Shaping a minibinder for an Aliivibrio HEPN AbiU2-like protein

The starting design is a 66-residue minibinder that lays its first and third helices against a helical face of a HEPN AbiU2-like domain-containing protein from Aliivibrio.

Target sequence: MSLLNGPLDNHENYLNYITLENCFDYFGLVESQRKQKSLDLAENYHRLRLFLNAMESMNIVLDYFFHEQKEQQGWNDSQRDLILDRIKRKHPALYDLDKLLNTYKRVEHRDMKALVATDLQETVVSICAIKQKIEIDFNSTKDERIISEAFDFWFEYNKDPDINTLLP

Starting binder: MEELRKLFKEFLEAFREGKDIEEPKKIFLKLLSVIDGFPDMTRFLKRVFSYFENKYKKKKKKKKKK

A model of the two together, with the target as the first chain:
């Protein structure tokens, strides 16, 4: 990948050129499917793939933010998980996004109770089909809420950036 | 007619080419007129437009400062 040390070296470039593209791909697909009475299995997996792409790239924005701030803040790579976890715990929009993604990534974690901290539980169950079912049926309005709230966080932060508002 | 996805791409490209806010604003308003029954998508689109609008204003301030 020729962009590792170039135009994707800050969180705003990642948000603008990667995350927003994925978000609009997802919203475009959802709109094109809106008037269908039902989606077949392939169509459901297509929607799920684009939804996961949007969420994952939105979640990665924080990783780029960490690397962007690392030298100025005196952080090292061993502190990354702790620092990112503390930021997420302070900001529900980032926390909810991360918990939903971890549900999909945790093949060994079959308990939805980890998502109890939000009113996203019904949406997550619909989207994830995570336990032992492959039937995917989700409410696109609730999907958009997860994405839009994470974007709202970055929008508000970048209006007048102050890292003290992110850190506990 | 025009696919919503195509309009989203034109919207992003217009901002990235960034000579003024008027062309992206025209596409933004067209997008709002096409989106139906999606309050969270409408909210998201409005926020994205505001984000880019703020970046454009900051760009103008830097130009005047120089």
């Amino acid at each position: 990948m020729s962009l590792l040390n170039g135009p994707l070296d800050n969180h705003e470039n990642y948000l603008n050129y990667i995350t927003l593209e994925n978000c609009f791909d997802y919203f475009g697909l959802v709109e094109s499917q809106r008037k269908q009475k039902s989606l077949d299995l392939a169509e459901n997996y297509h929607r799920l793939r684009l939804f996961l792409n949007a969420m994952e790239s939105m979640n990665i924005v924080l990783d780029y933010f960490f690397h962007e701030q690392k030298e100025q803040q005196g952080w090292n790579d061993s502190q990354r998980d702790l620092i990112l976890d503390r930021i997420k715990r302070k900001h529900p929009a980032l926390y909810d996004l991360d918990k939903l993604l971890n549900t999909y990534k945790r093949v060994e974690h079959r308990d939805m109770k980890a998502l109890v901290a939000t009113d996203l539980q019904e949406t997550v169950v619909s989207i994830c089909a995570i336990k032992q079912k492959i039937e995917i049926d989700f409410n696109s309005t609730k999907d958009e809420r997860i994405i839009s709230e994470a974007f709202d966080f970055w929008f508000e932060y970048n209006k007048d950036p102050d890292i003290n508002t992110l850190l506990p | 007619m025009e696919e919503l996805r195509k309009l989203f791409k034109e919207f992003l490209e217009a901002f990235r080419e960034g000579k003024d806010i008027e062309e992206p604003k025209k596409i933004f308003l067209k997008l709002l007129s096409v989106i139906d029954g999606f309050p969270d998508m409408t909210r998201f689109l409005k926020r994205v437009f505001s984000y880019f609008e703020n970046k454009y204003k900051k760009k103008k301030k830097k130009k005047k400062k120089k």

The binder's F8, L12, M41, F44, L45, V48 and F52 cover a hydrophobic patch formed by the target's L20, F24, F27 and F151. Around it, binder arginines pair with the target's E21, D25 and D152. Every structure and binding outcome here comes from computation, with nothing measured in an experiment. Each variant is built on the best design so far and compared with it.

Binder L45, in helix 3, rests against the target's F24. Would dropping L45K mean missing a better binder? No, predicted binding declines sharply. The variant has no reliable placement on the target, probably because lysine brings a charge into a hydrophobic patch where water cannot easily reach it.

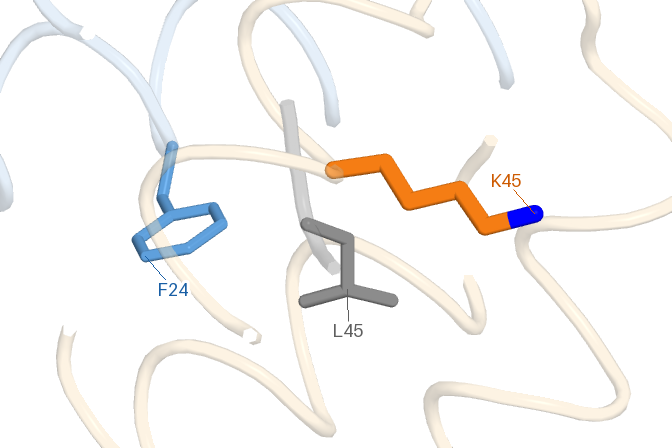
L45K beside the target's F24, with the old side chain gray, the new one orange and target residues blue. The close-ups each come from a single predicted structure, whose polar contacts are dashed; the text goes by what most predictions agree on, which may be fewer bonds.

Also in helix 3, M41 touches the target's F27, while V48 meets its L20, F24 and F151. Do M41Q and V48T together compromise binding? Yes, severely, in the prediction, and no dependable pose emerges. Both mutations put polar groups against nonpolar surface, so either or both could be responsible.

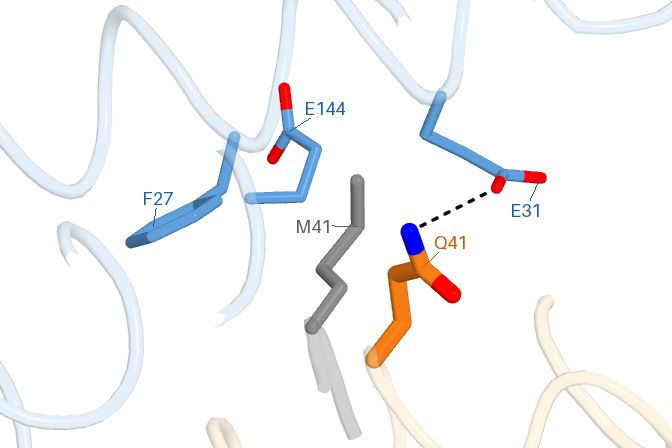
M41Q with the target's F27, E31 and E144.

Farther along that helix, F52 leans on the target's L20. Is F52N one to keep or toss? Toss it; modelled binding worsens greatly, leaving the binder's position uncertain. A small, polar asparagine probably cannot replace the broad surface of an aromatic ring.

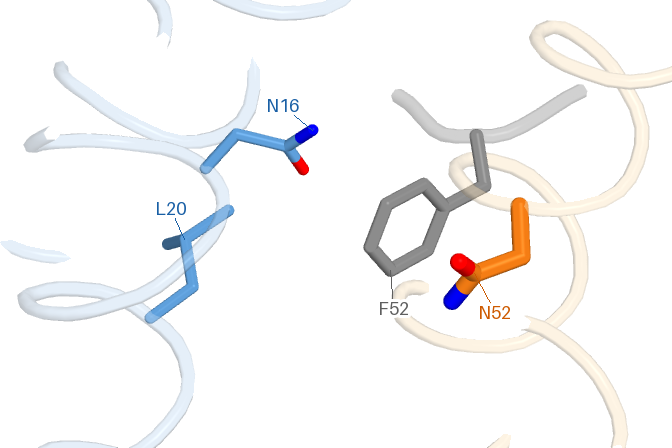
F52N near the target's N16 and L20.

In helix 1, F8 contacts the target's F24 and G28. Binder R16 lies along the target's Y17, hydrogen-bonds to the N16 backbone and forms a salt bridge with E21. Is F8L with R16K predicted to be an improvement? No, it is a step backward, with no trustworthy pose. Leucine has less surface than phenylalanine, and lysine lacks arginine's flat, hydrogen-bonding tip. Either loss might matter.

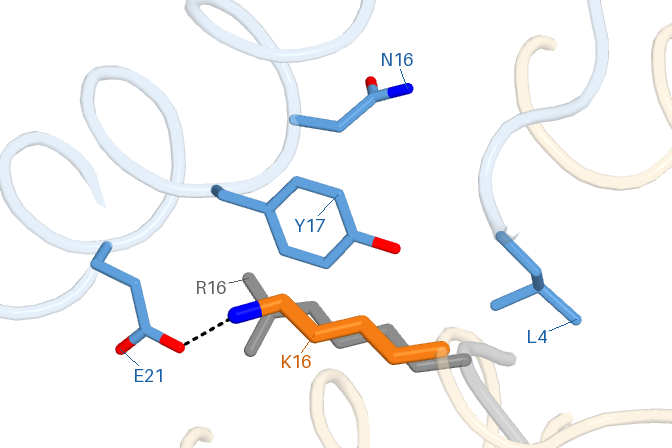
R16K among the target's L4, N16, Y17 and E21.

Binder Y51, in helix 3, hydrogen-bonds to the target's E12 and sits against F151 and F155. Does Y51L, paired with F8M at the contact with the target's F24 and G28, cost anything? Yes, some predicted binding is lost, and the placement is unresolved. Both aromatic rings disappear along with the tyrosine hydroxyl, and their contributions cannot be separated.

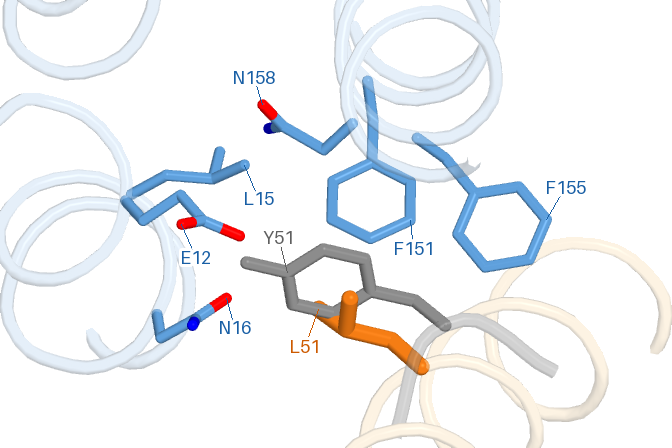
Y51L with the target's E12, F151, F155 and neighbouring residues.

Near the start of helix 1, L4 touches the target's E31. Would passing over L4A mean missing a better binder? Yes, keep it; it is predicted to bind better and becomes the best design so far. The alanine only grazes the target's F24, but the whole binder shifts. Binder R5 gains the target's E21 and F24, and F8 reaches L20 while leaving G28. Binder F11 leaves the target's F24, and L12 leaves L20. Trimming the side chain may let the helix settle more favorably.

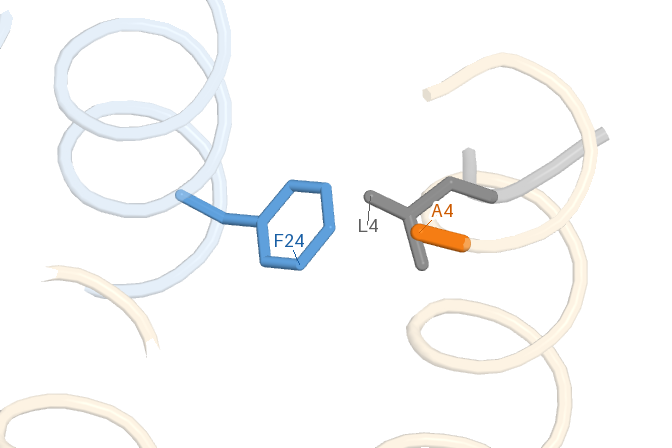
L4A beside the target's F24.

In this shifted helix, L12 lies against the target's E21, and F15 only brushes Y17. Do L12N and F15L compromise binding? Yes, computed binding is weaker. The new N12 hydrogen-bonds to the target's E21, while L15 makes no lasting contact. An exposed hydrogen bond may be poor compensation for lost nonpolar surface, though the fault could lie at either position.

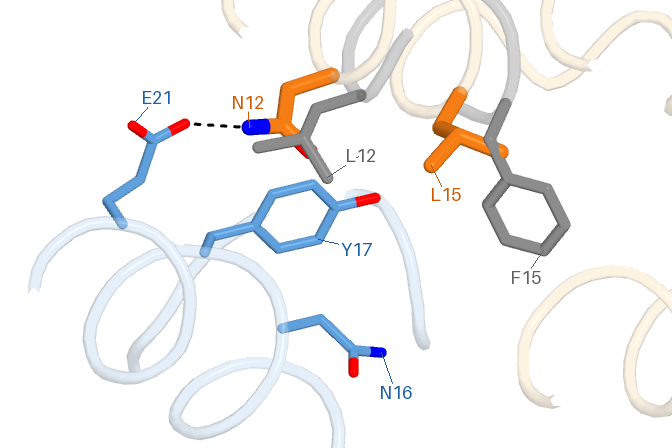
L12N and F15L with the target's N16, Y17 and E21.

Binder R5 now stretches across the target's F24 and forms salt bridges with E21 and D25. Should R5F be kept or tossed? Toss it; predicted binding falls steeply, and no convincing pose remains. Phenylalanine could in principle cover the target's ring, but it cannot pair with the acids, which suggests that the positive charge matters here.

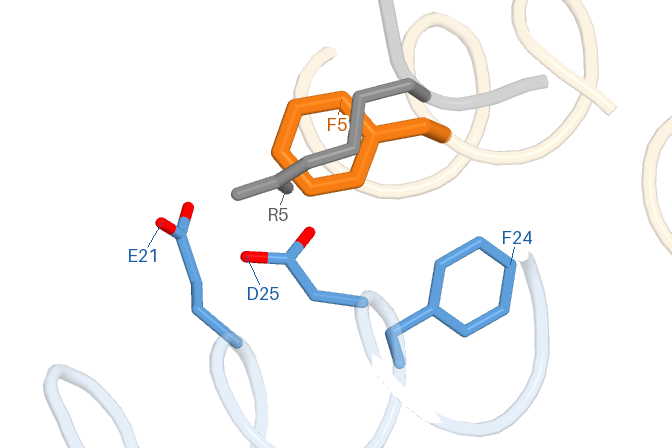
R5F with the target's E21, F24 and D25.

Binder F38, in the loop before helix 3, touches the target's E31. At the start of that helix, D40 makes a backbone hydrogen bond to the target's E31 and a salt bridge with R34, and sits close to the like charges of E31 and E144. Is F38M with D40S predicted to be an improvement? Yes, a large one, and both mutations are carried forward with L4A.

The new M38 still touches the target's E31. Binder S40 keeps the backbone bond, meets the target's F27 and hydrogen-bonds to R34 and E144. Elsewhere, binder R43 pairs with the target's D152, and N54 reaches K159. Relief of charge repulsion is a plausible reason for the gain, although the methionine may share the credit.

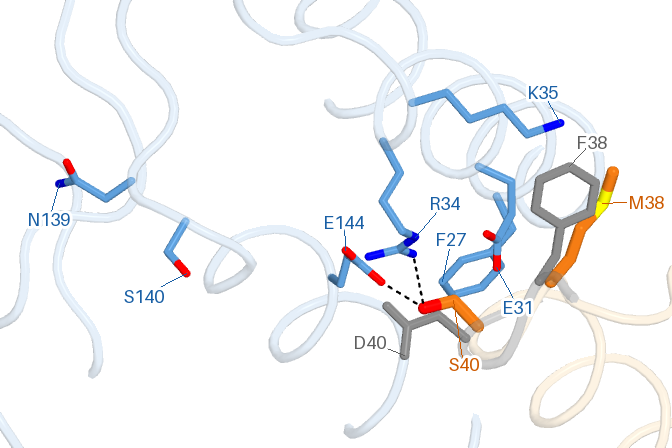
F38M and D40S near the target's F27, E31, R34 and E144.

Binder Y51 still hydrogen-bonds to the target's E12, and its ring now lies among N16, F155 and N158. Does Y51H cost any binding? Yes, a great deal is lost in the model, which cannot place the binder reliably. Histidine is aromatic but shorter and more polar. Like the earlier leucine, it probably cannot both cover the target's F155 and reach E12.

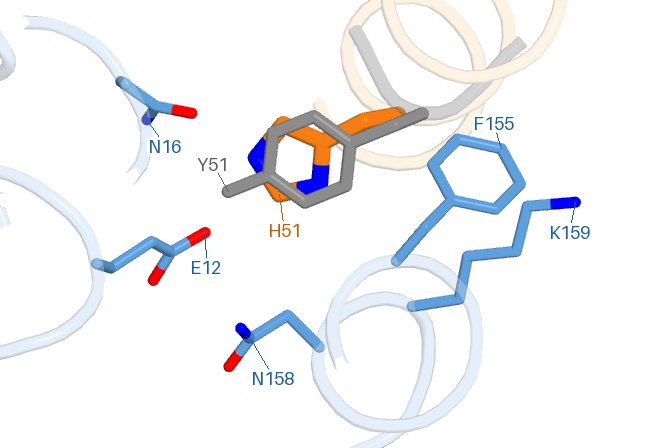
Y51H with the target's E12, N16, F155, N158 and K159.

Binder F15 has no stable contact with the target. Binder R47, in helix 3, runs along the target's F151 and F155 and forms salt bridges with D152 and E156. Would dropping F15W with R47L mean missing a better binder? No, the variant is predicted to bind about the same, and neither mutation is retained. The tryptophan finds no lasting contact either. Leucine gives up the salt bridges but still touches both target rings, while binder V48 trades the target's F151 for F155. Covering those rings may matter more at position 47 than carrying a charge.

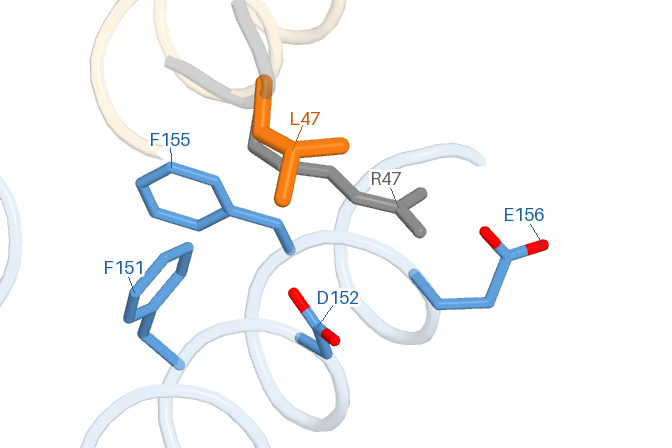
R47L with the target's F151, D152, F155 and E156.

Binder F52 now touches the target's N16 as well as L20. Does F52Y compromise binding? No, predicted binding is intact, but with no clear gain the phenylalanine stays. Tyrosine hydrogen-bonds to the target's N16 in place of the earlier packing, and binder V48 picks up F155. This position seems to tolerate a polar tip when the ring is preserved.

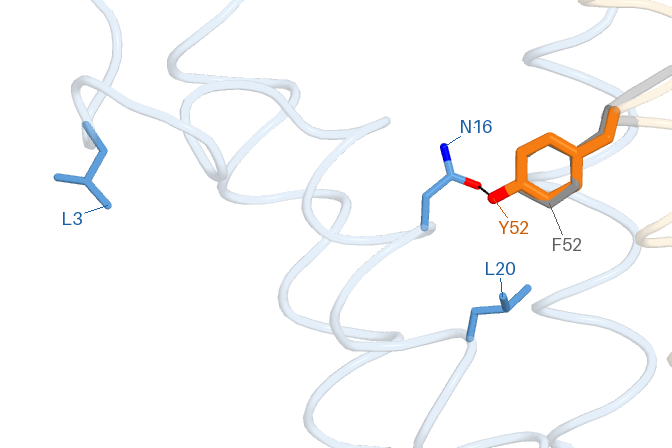
F52Y beside the target's L3, N16 and L20.

What about F52E, at the same contact with the target's N16 and L20: keep or toss? Toss; binding is predicted to be far worse, with no settled pose. Set beside asparagine and tyrosine, glutamate points to a need for a large aromatic side chain. Its negative charge may also be unwelcome on this acidic face.

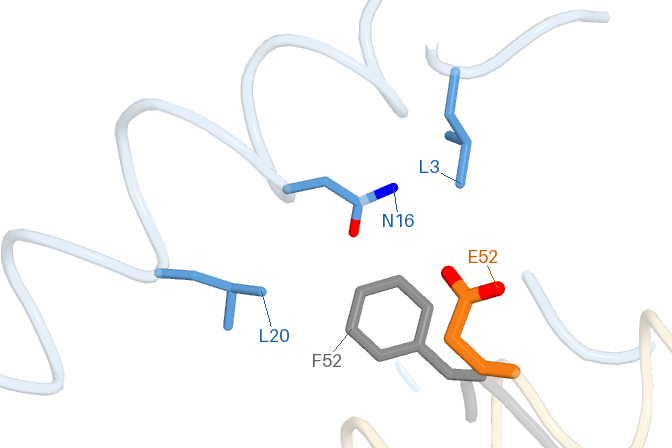
F52E beside the target's L3, N16 and L20.

Binder R16 now simply lies against the target's Y17. Is R16L predicted to be an improvement? No, it is a long step backward, and the binder's placement becomes doubtful. The lone contact does not fully explain so large a loss. Arginine's flat, charged tip may suit the tyrosine ring, which would also fit the decline of the earlier variant containing R16K.

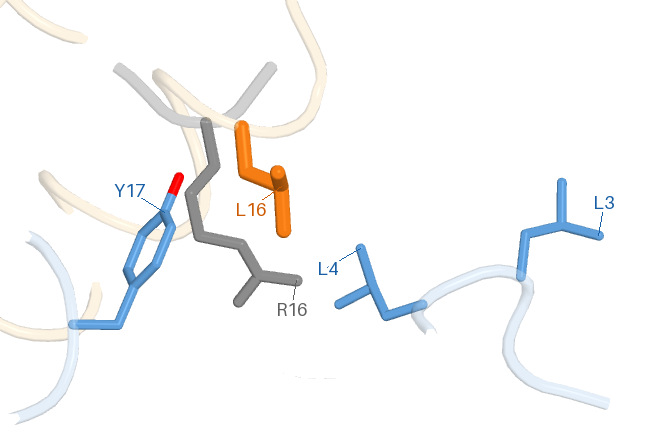
R16L with the target's L3, L4 and Y17.

Binder F8 rests on the target's F24, while S40 touches F27 and hydrogen-bonds to E31, R34 and E144. Do F8Y and S40L cost anything? Yes, a large loss of binding is predicted. The new Y8 contacts the target's E21 and F24. Leucine keeps the backbone bond to the target's E31 and touches E144, but loses F27 and the bonds to R34 and E144.

Binder R43 leaves the target's D152 for E144, R47 leaves F155 for E144 and S148, and F44 loses F151. A bulky residue in serine's polar niche may displace helix 3, though the added hydroxyl at position 8 could also contribute.

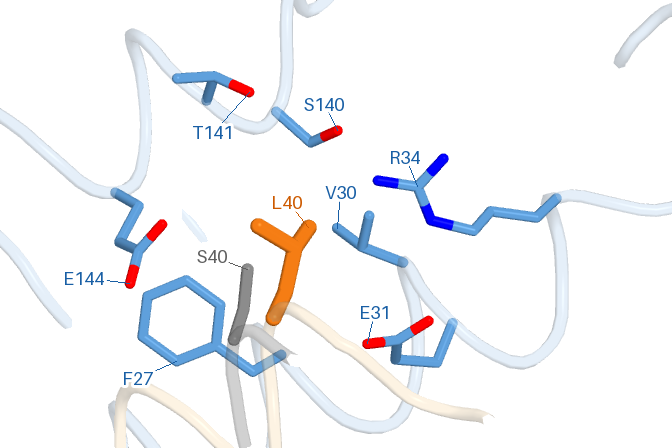
S40L among the target's F27, E31, R34, E144 and neighbouring residues.

Binder K9, in helix 1, makes no sustained contact with the target. Would leaving out K9R mean missing a better binder? Yes, keep it; predicted binding improves, making this the best design so far. Arginine forms a salt bridge with the target's E21, probably helped by its longer reach and broader charged end. Binder F8 also gains the target's E21, and L12 gains Y17. Meanwhile, V48 moves from the target's F151 to F155, and F52 loses L20.

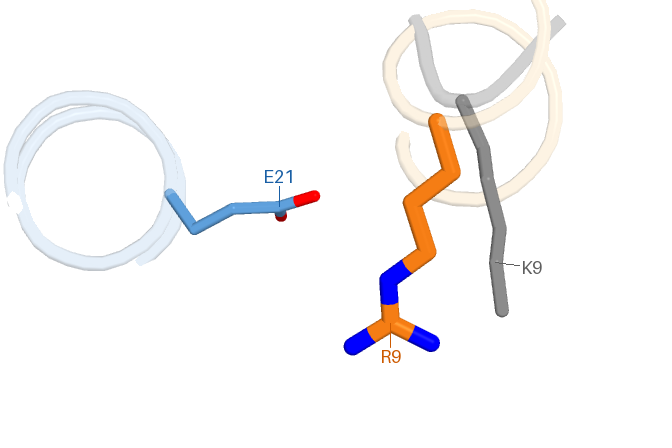
K9R beside the target's E21.

Binder S40 retains its bonds to the target's E31, R34 and E144, and nearby R43 hydrogen-bonds to S148. Do S40D and R43K compromise binding? Yes, heavily, according to the prediction. Aspartate forms a salt bridge with the target's R34 but again puts negative charge beside E31. Lysine loses the target's S148 and only skims E144.

Binder R16, Y51 and F52 gain contacts, but L12, F44 and R47 lose the target's E21, F151 and F155, respectively. Renewed repulsion would fit the earlier gain when aspartate was removed, although neither variant changes position 40 alone.

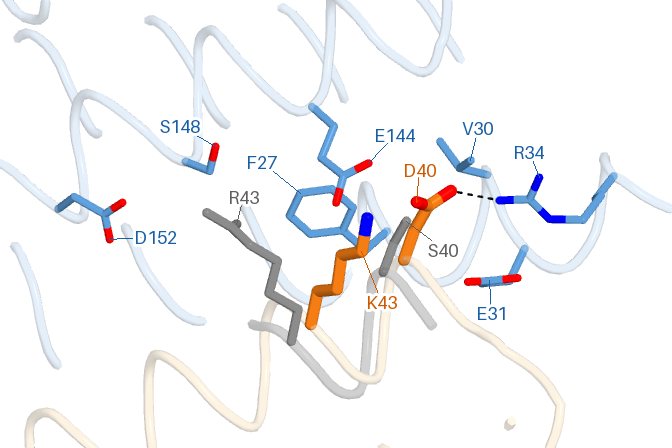
S40D and R43K with the target's E31, R34, E144, S148 and neighbouring residues.

The best design overall carries L4A, K9R, F38M and D40S. It has a confidently modelled interface and is predicted to bind far better than the starting design.

Final binder: MEEARKLFREFLEAFREGKDIEEPKKIFLKLLSVIDGMPSMTRFLKRVFSYFENKYKKKKKKKKKK

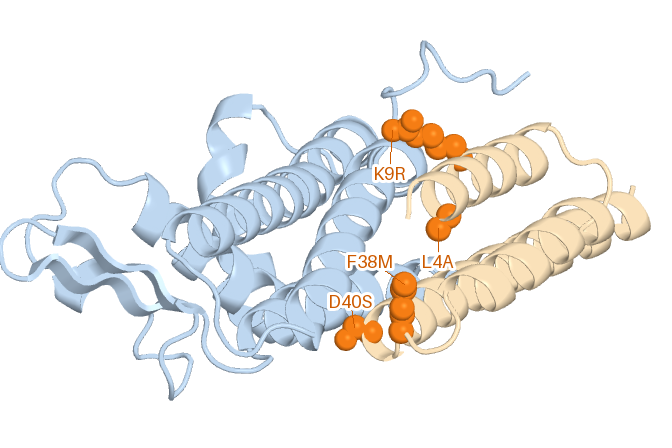
The final complex, with the target pale blue, the binder pale orange and the side chains that differ from the start as orange spheres.

The predictions favor a hydrophobic center over the target's L20, F24, F27 and F151, supplied by binder F8, M41, F44, L45 and V48. Lysine at position 45 fares badly, as do polar residues at 41 and 48 together. Every variant replacing F8 is predicted to be weaker, though each carries another mutation, and F44 is untested. Farther along helix 3, the predictions favor tyrosine at 51, reaching the target's E12 and F155, and phenylalanine or tyrosine at 52 beside N16. Histidine at 51 and asparagine or glutamate at 52 are best avoided.

Around that center, the models prefer arginines at binder positions 5, 9 and 16, facing the target's D25, E21 and Y17, and a small residue at 4. Position 47 appears to accept either arginine or leucine against the target's aromatic rings. Beside the target's E31, R34 and E144, the favored combination is methionine at 38 with a small, neutral, hydrogen-bonding serine at 40, where the paired mutations suggest avoiding both bulk and negative charge.